# Mutating a nanobody against a Flavobacteriaceae amidase domain protein

The target was an N-acetylmuramoyl-L-alanine amidase domain-containing protein from Flavobacteriaceae.

Target sequence: MKEIDYLIIHSTDTSEAKDFGKDVIIKKHTQTKRNNGLGFNRPGFDYLIPFDGSLQVIINEDNPTQTDVWGISKGVESLTGIAKNIAYVGGRTLKEAWDKDTRTDAQKQALETIVKFYVLRFPNIVIMGFNEVPTKIAEDSPAFSVSDWLVSIGIPKKNIYKKPQEKV

Starting nanobody, numbered sequentially rather than by an antibody scheme: EVQLVESGGGVVQPGGSLRLSCAASGFEIKFYTMYWYRQAAGIERELIAAIFPLGEEVYVDSVKGRFTISRDNSENTMYLQMNSLRAEDTGLYYCATRTAGRSPDSLKYWGQGTLVTVSS

Predicted structure:
Amino acid sequence: MKEIDYLIIHSTDTSEAKDFGKDVIIKKHTQTKRNNGLGFNRPGFDYLIPFDGSLQVIINEDNPTQTDVWGISKGVESLTGIAKNIAYVGGRTLKEAWDKDTRTDAQKQALETIVKFYVLRFPNIVIMGFNEVPTKIAEDSPAFSVSDWLVSIGIPKKNIYKKPQEKV
Amino acid sequence: EVQLVESGGGVVQPGGSLRLSCAASGFEIKFYTMYWYRQAAGIERELIAAIFPLGEEVYVDSVKGRFTISRDNSENTMYLQMNSLRAEDTGLYYCATRTAGRSPDSLKYWGQGTLVTVSS
């Protein structure tokens, strides 16, 4: 079994008032841009966690795919390797559409469990938030500091993404 | 370079309609929450509507039922359909988007605005 190098934590970047399941993600991610989808050749998440904390598997793989749908491996500081992407439903306020950590208690527990499982199975894995990926335009998802959260739940420092230090 | 360019403003009588466009370049709007703001004379800019990446729409109470936000991901363009226009809708209309999430200056990119005048 190939190593998984990264676990990337997302929100769906959707309203805190509207729950949904994996079929919505599959449809919206793979619909063409002309039909107002993202135009991906596969859904961009491997797992989805609705409000009740259940884990919905979108891509059920025992062998990793090399697919980098979000373009993470092509950044300036080259994040190379195999990534799994997990999303909780939510991430936006209803009223003003600002980013917000909308994780329910059940979603928090599910994320903690899955992260800890991946660290045990892949001891060299790096866990990071999508908002920590070096991109041209900063990402709002998952609307919380993943690195701070990982410290708070006891994840070893070696498994927490460290942003490259910029020189003056 | 990130650019947002509004168009479609003009002079219209009360009860009339206008359709505003916001053409984006330098990034793909499909990945971001996009916003419409308006500014009347002597007043701070106010949120009118927003559209989330997966298509959910948000409106302030004063425009609900009259305005419709939409976008076309293939044209990289957002729209605001304004119906049943009132004198108080007069103002400069801006599109905007975020680059830094929850920063104090959370909307970094703005268009130059398009003027809507509702007058009899």

Every structure and effect described here was computed, not measured.

## Tyr35Met

I'd call Tyr35Met a heavy loser for predicted binding. Tyr35, in CDR1, had hydrogen-bonded to the backbone of target Ala97, and methionine has no hydroxyl to do that job. The lost bond may have mattered, but the mutant could not be placed reliably on the target, so the cause stayed uncertain.

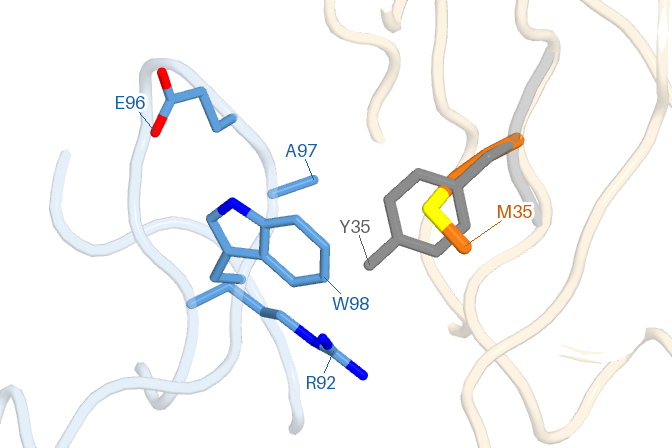
Tyr35Met overlaid on the earlier pose near target Arg92 and Ala97, with the old side chain gray, the new one orange and target residues blue. Throughout, dashed lines are the polar contacts of just the one model drawn; the text follows the consensus of the predictions, so the two can differ.

## Thr99Arg

With Thr99Arg, the binder's predicted hold on the target loosened sharply. In CDR3, Thr99 had shared a backbone-to-backbone hydrogen bond with target Ala138. Arginine could in principle make the same bond, and no trustworthy pose emerged to explain the drop. The starting design remained the best so far.

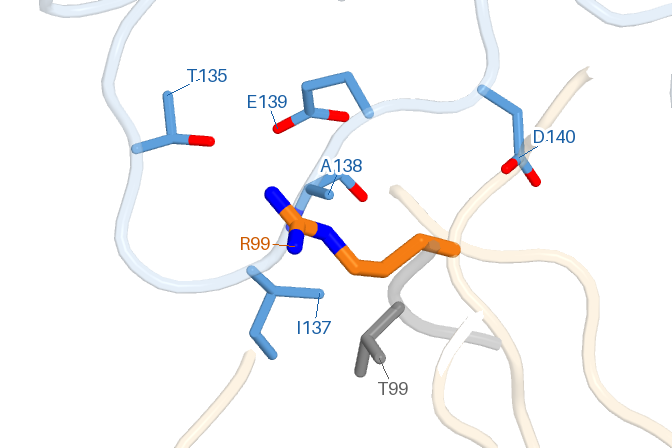
Thr99Arg overlaid on the earlier pose, beside target Ile137, Ala138 and Glu139.

## Lys30Arg and Thr99Arg

The Lys30Arg plus Thr99Arg mutant showed improved predicted binding, and both mutations were carried forward. In CDR1, Arg30 did what lysine had done: it lay against target Lys33 and Leu38, despite the former's like charge, and hydrogen-bonded to the latter's backbone. Arg99 rested against target Ala138 without the old backbone bond.

Elsewhere, binder Tyr35 gained contact with target Ala97, while binder Arg98 lost its salt bridge to target Asp140 and binder Leu107 left target Trp98. These shifts did not explain why the pair helped when Thr99Arg alone had hurt, and Lys30Arg was never tested separately.

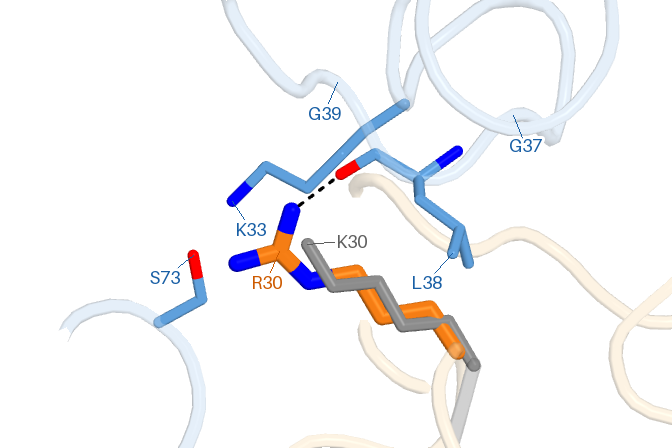
Lys30Arg beside target Lys33, Gly37 and Leu38.

## Glu56Asp

For the modelled complex, Glu56Asp was an affinity-reducing change and was dropped. Glu56, in CDR2, had only grazed target Ser15 and Leu94, whereas the shorter aspartate formed a salt bridge with target Lys18. Binder Arg98 gained contact with target Ala138, but binder Phe31 lost its packing against target Leu38. That hydrophobic loss may have outweighed the new charge pair.

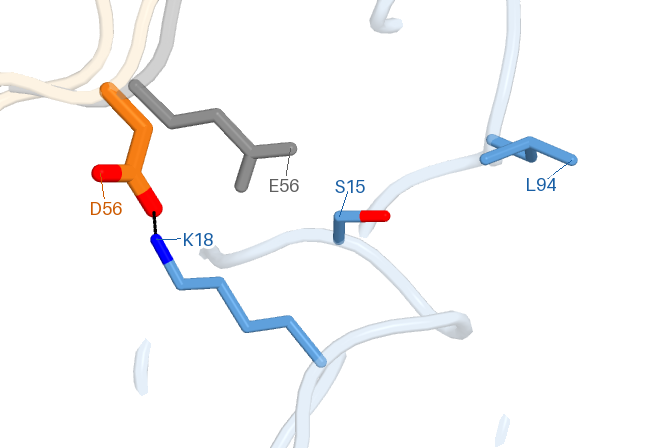
Glu56Asp with target Ser15, Lys18 and Leu94.

## Phe52Leu

Predicted binding rose with Phe52Leu, making this the best design so far. The CDR2 phenylalanine had touched target Thr14, Ser15, Arg92 and Ala97, and leucine kept only Thr14 and Arg92. Binder Arg98 recovered its salt bridge to target Asp140, while binder Tyr109 came away from target Ile137. Perhaps the smaller hydrophobic side chain let the surrounding loops settle better.

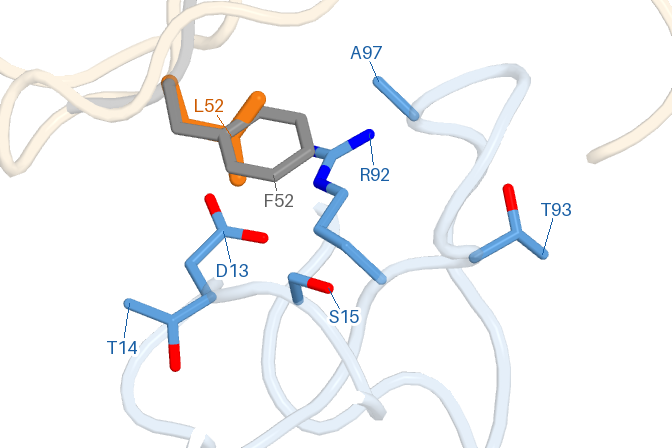
Phe52Leu among target Thr14, Ser15, Arg92 and Ala97.

## Val58Asn

Per the model, Val58Asn probably left recognition of the target intact, and it was not adopted. Val58 in CDR2 had leaned on target Lys95, while the polar asparagine only skimmed the target loop from Leu94 to Ala97. Binder Glu56 also lost a hydrogen bond to the backbone of target Ser15. Neither contact seemed essential.

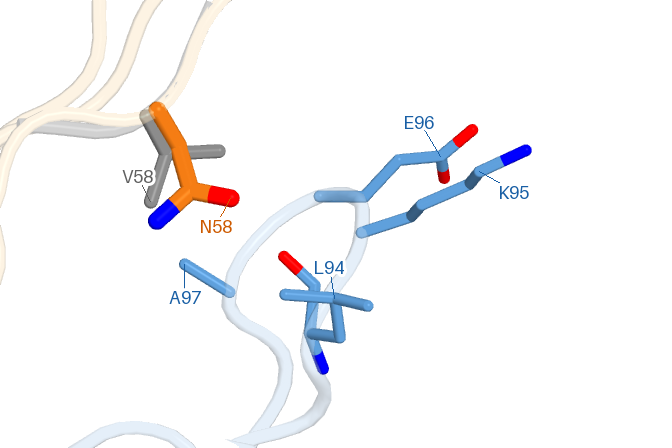
Val58Asn beside target Leu94, Lys95, Glu96 and Ala97.

## Arg30Ile

I'd call Arg30Ile a loser for predicted binding, so arginine stayed. Isoleucine removed the like-charge pairing with target Lys33 and packed against target Gly37 and Leu38, but gave up the hydrogen bond to the Leu38 backbone. Binder framework residues Arg71 and Asn73 also lost backbone-mediated bonds with target Asn36. A new Asn73 side-chain bond to that residue and extra packing on target Ile137 apparently did not compensate.

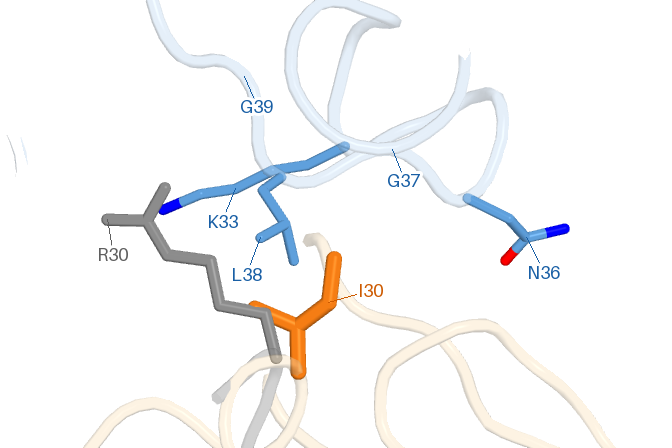
Arg30Ile near target Lys33, Asn36, Gly37 and Leu38.

## Pro53Arg

With Pro53Arg, the binder's modelled hold tightened, and the mutation was kept. Proline in CDR2 had simply rested against target Asp13. Arginine preserved that contact, added a salt bridge to it, and reached target Leu38 and Trp70. A long, positive side chain plausibly suited this acidic spot with hydrophobic neighbours. Binder Tyr32 also gained a hydrogen bond to the backbone of target Ile137, while binder Glu56 lost its bond to target Ser15.

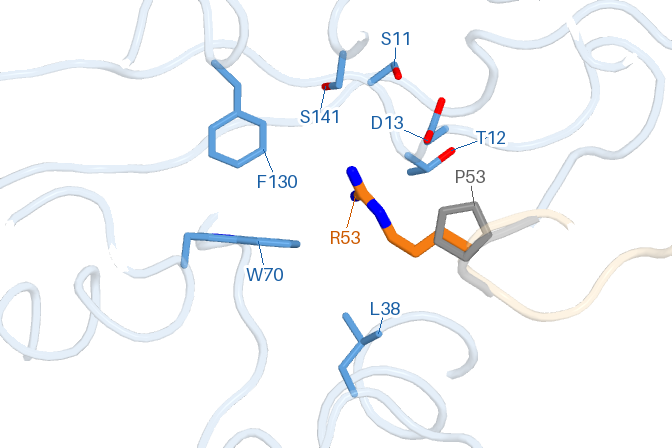
Pro53Arg with target Asp13, Leu38 and Trp70.

## Glu56Ser

The Glu56Ser mutant showed greatly reduced predicted binding and was discarded. In the best design so far, Glu56 now lay against target Lys18 and formed a salt bridge with it. Serine, short and uncharged, made no lasting contact, and binder Arg53 also slipped off target Leu38. I'd infer that the negative charge was important in this design.

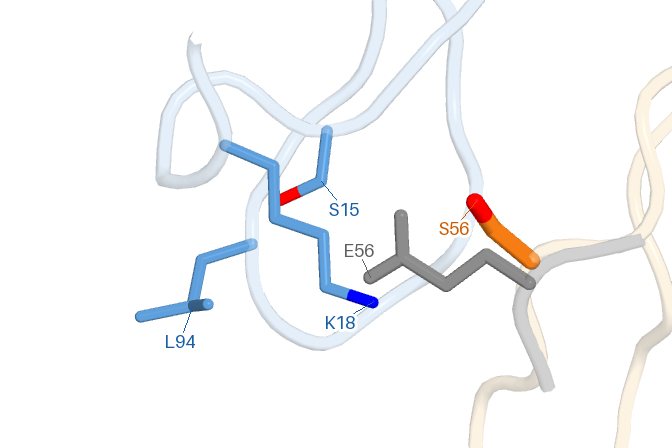
Glu56Ser near target Ser15, Lys18 and Leu94.

## Gly26Glu

For the binder in complex with the target, Gly26Glu was predicted to be affinity-neutral, and glycine stayed. This CDR1 position went from brushing target Lys136 to forming a salt bridge with it, and binder Val2 gained contact with target Ile137. Charge pairs often barely repay the cost of shedding water, which may have applied here.

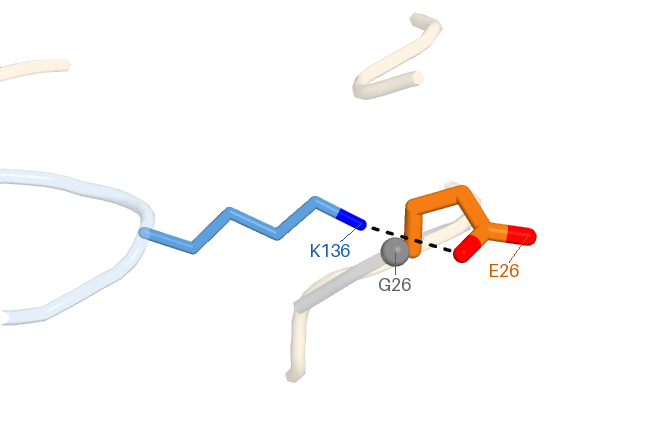
Gly26Glu beside target Lys136.

## Leu54Phe and Arg99Tyr

Given Leu54Phe and Arg99Tyr together, computed binding dropped, and neither was kept. In CDR2, Phe54 retained leucine's contacts with target Thr14 and Lys28 and added Ile25 and His29. In CDR3, Tyr99 packed against target Trp98, Asp99 and Asp140, whereas Arg99 had by now been touching Trp98 and forming a salt bridge with Asp99.

Binder Phe31 regained target Leu38, but binder Tyr32 lost its bond to target Ile137. The extra packing may not have covered the lost salt bridge, although neither mutation could be blamed individually.

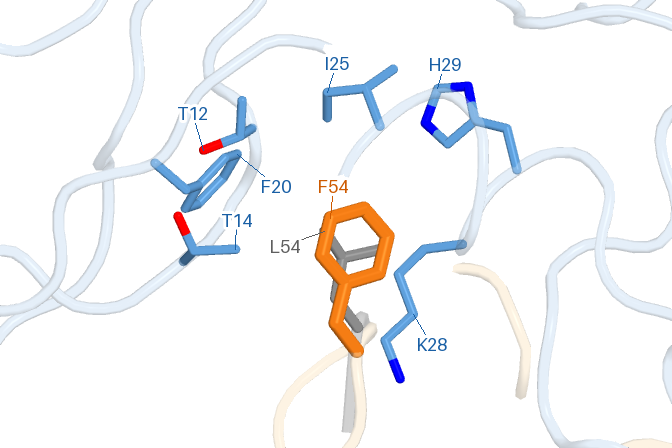
Leu54Phe among target Thr14, Ile25, Lys28 and His29.

## Gly101Tyr

Per the model, Gly101Tyr probably made no real difference to recognition, and it was set aside. Gly101 in CDR3 had no stable target contact, and even the bulky tyrosine scarcely reached target Lys163. The hydrogen bond from binder Tyr32 to target Ile137 disappeared at no evident cost.

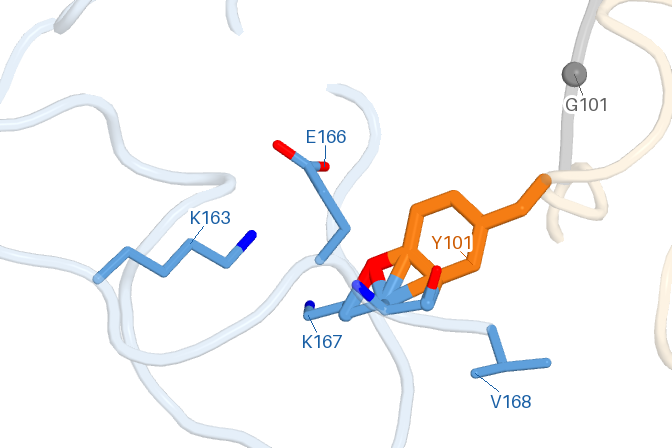
Gly101Tyr near target Lys163 and Glu166, with the old binder overlaid on the new pose.

## Glu56Asp and Pro104Gly

I'd call Glu56Asp with Pro104Gly neutral for predicted binding, and the pair was not carried forward. Asp56 kept the salt bridge to target Lys18 without glutamate's packing, while Gly104 in CDR3 gave up proline's contact with target Trp98. Binder Arg102 picked up target Ala143, and binder Tyr32 lost its bond to target Ile137. This mutant alone could not distinguish two harmless mutations from two that cancelled.

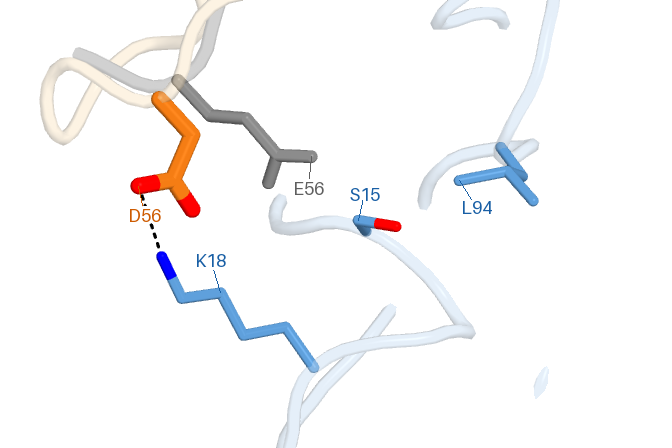
Glu56Asp in the double mutant, with target Ser15, Lys18 and Leu94.

## Glu56Asp in the Leu52 and Arg53 background

With Glu56Asp alone, the predicted hold was essentially unchanged, so glutamate stayed. Aspartate again paired with target Lys18, and binder Tyr32 again lost its bond to target Ile137. Set beside the serine result, this suggested that charge mattered more than length here. The same mutation had hurt before Phe52Leu and Pro53Arg, so the tolerance seemed to depend on its neighbours.

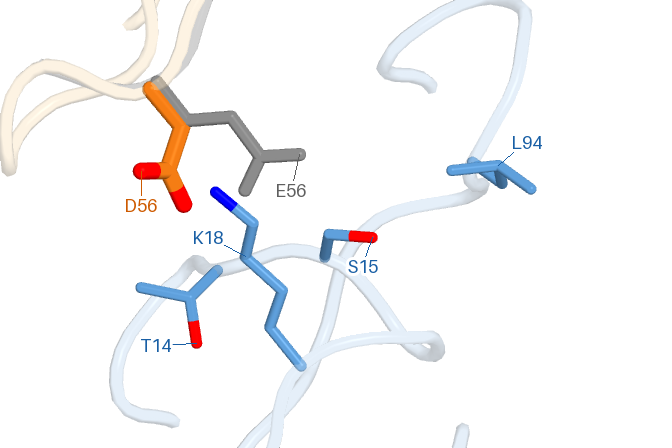
Glu56Asp near target Thr14, Ser15 and Lys18.

## Gly101Ile

The Gly101Ile mutant showed about the same computed binding and was not kept. Like glycine, isoleucine found no steady partner on the target, and the only contact lost was binder Tyr32's bond to target Ile137. Hydrophobic bulk presumably offered little with nothing to pack against.

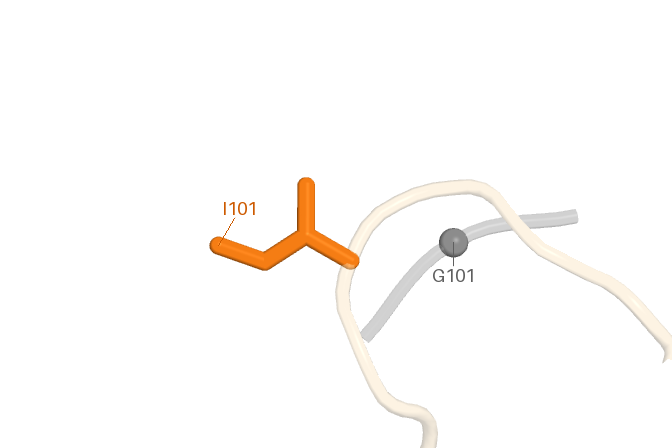
Gly101Ile, with no target residue near enough to draw.

## Thr33Gln

In the modelled complex, Thr33Gln was a strongly affinity-reducing change and was rejected. Thr33 in CDR1 had hydrogen-bonded to target Arg92. Glutamine kept that bond, packed against the arginine and added a bond to target Asp140. Binder Arg53 and Glu56 gained polar contacts with target Glu139 and Ser15, respectively, while binder Tyr35 lost its packing on target Ala97. The contacts did not account for so large a drop, though the longer side chain may have crowded the site.

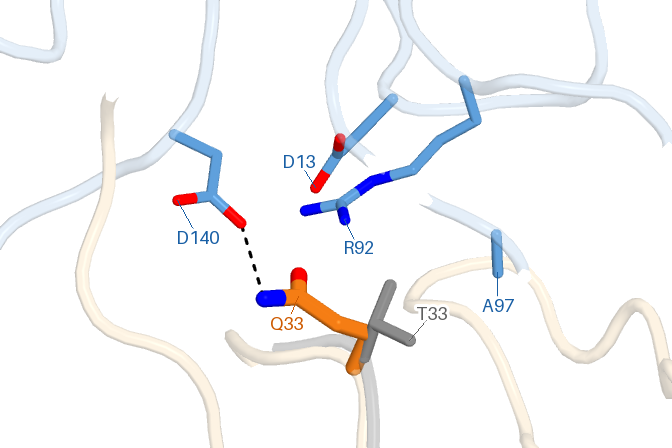
Thr33Gln among target Asp13, Arg92, Ala97 and Asp140.

## Pro104Gly

Expected binding stayed level with Pro104Gly, and proline was retained. Glycine lost the contact with target Trp98, while binder Tyr32 gained one with target Ala138. As in the double mutant, the proline's packing looked dispensable.

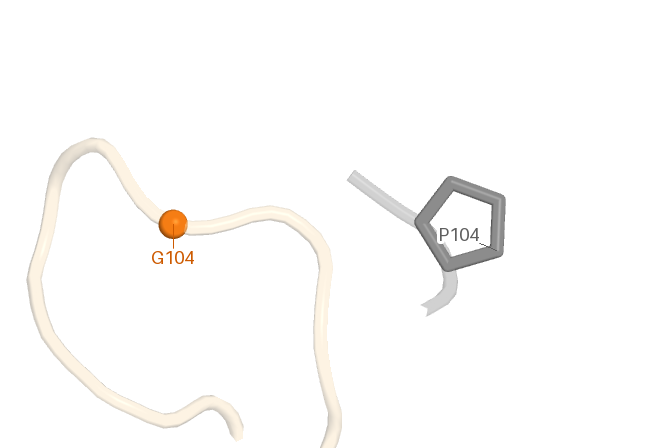
Pro104Gly with the old binder overlaid on the new pose and no target residue close enough to show.

## The final design and what the predictions favored

The best design overall carried Lys30Arg, Phe52Leu, Pro53Arg and Thr99Arg. It was predicted to bind far better than the start, with a confidently modelled interface.

Final sequence: EVQLVESGGGVVQPGGSLRLSCAASGFEIRFYTMYWYRQAAGIERELIAAILRLGEEVYVDSVKGRFTISRDNSENTMYLQMNSLRAEDTGLYYCATRRAGRSPDSLKYWGQGTLVTVSS

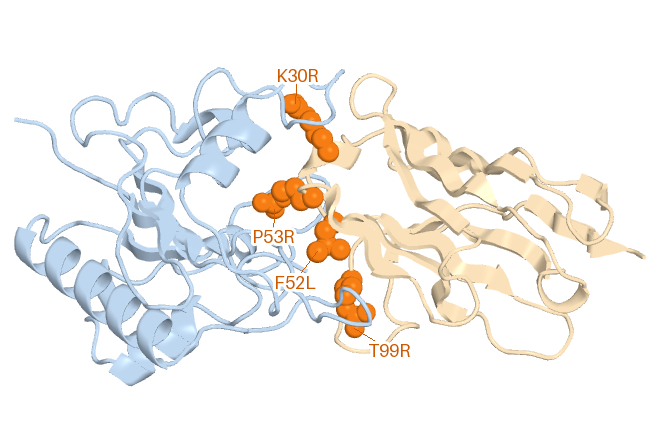
The final complex, with the target pale blue, the binder pale orange and the mutated side chains as orange spheres.

In CDR2, the predictions favored leucine over phenylalanine at 52, arginine at 53 facing target Asp13, and an acid at 56 facing target Lys18, with glutamate the safer choice. In CDR1, they favored a long hydrogen-bond donor at 30 for the target's Leu38 backbone, a small threonine at 33 for target Arg92, and tyrosine at 35 for target Arg92 and Ala97. Binder Arg99 ended up paired with target Asp99, but its introduction helped only alongside Arg30.

The binder's aromatic Phe27, Phe31 and Tyr32 covered target Phe40, Trp70 and Ile137, and its framework Arg71 and Asn73 bonded to target Asn36, although none of these was mutated. The substitutions tried at binder positions 26, 58, 101 and 104 made little difference.

The predictions argued against isoleucine at 30, glutamine at 33, methionine at 35, serine at 56, and the pairing of Phe54 with Tyr99. Several of these added contacts, so a busier interface was not enough to improve predicted binding.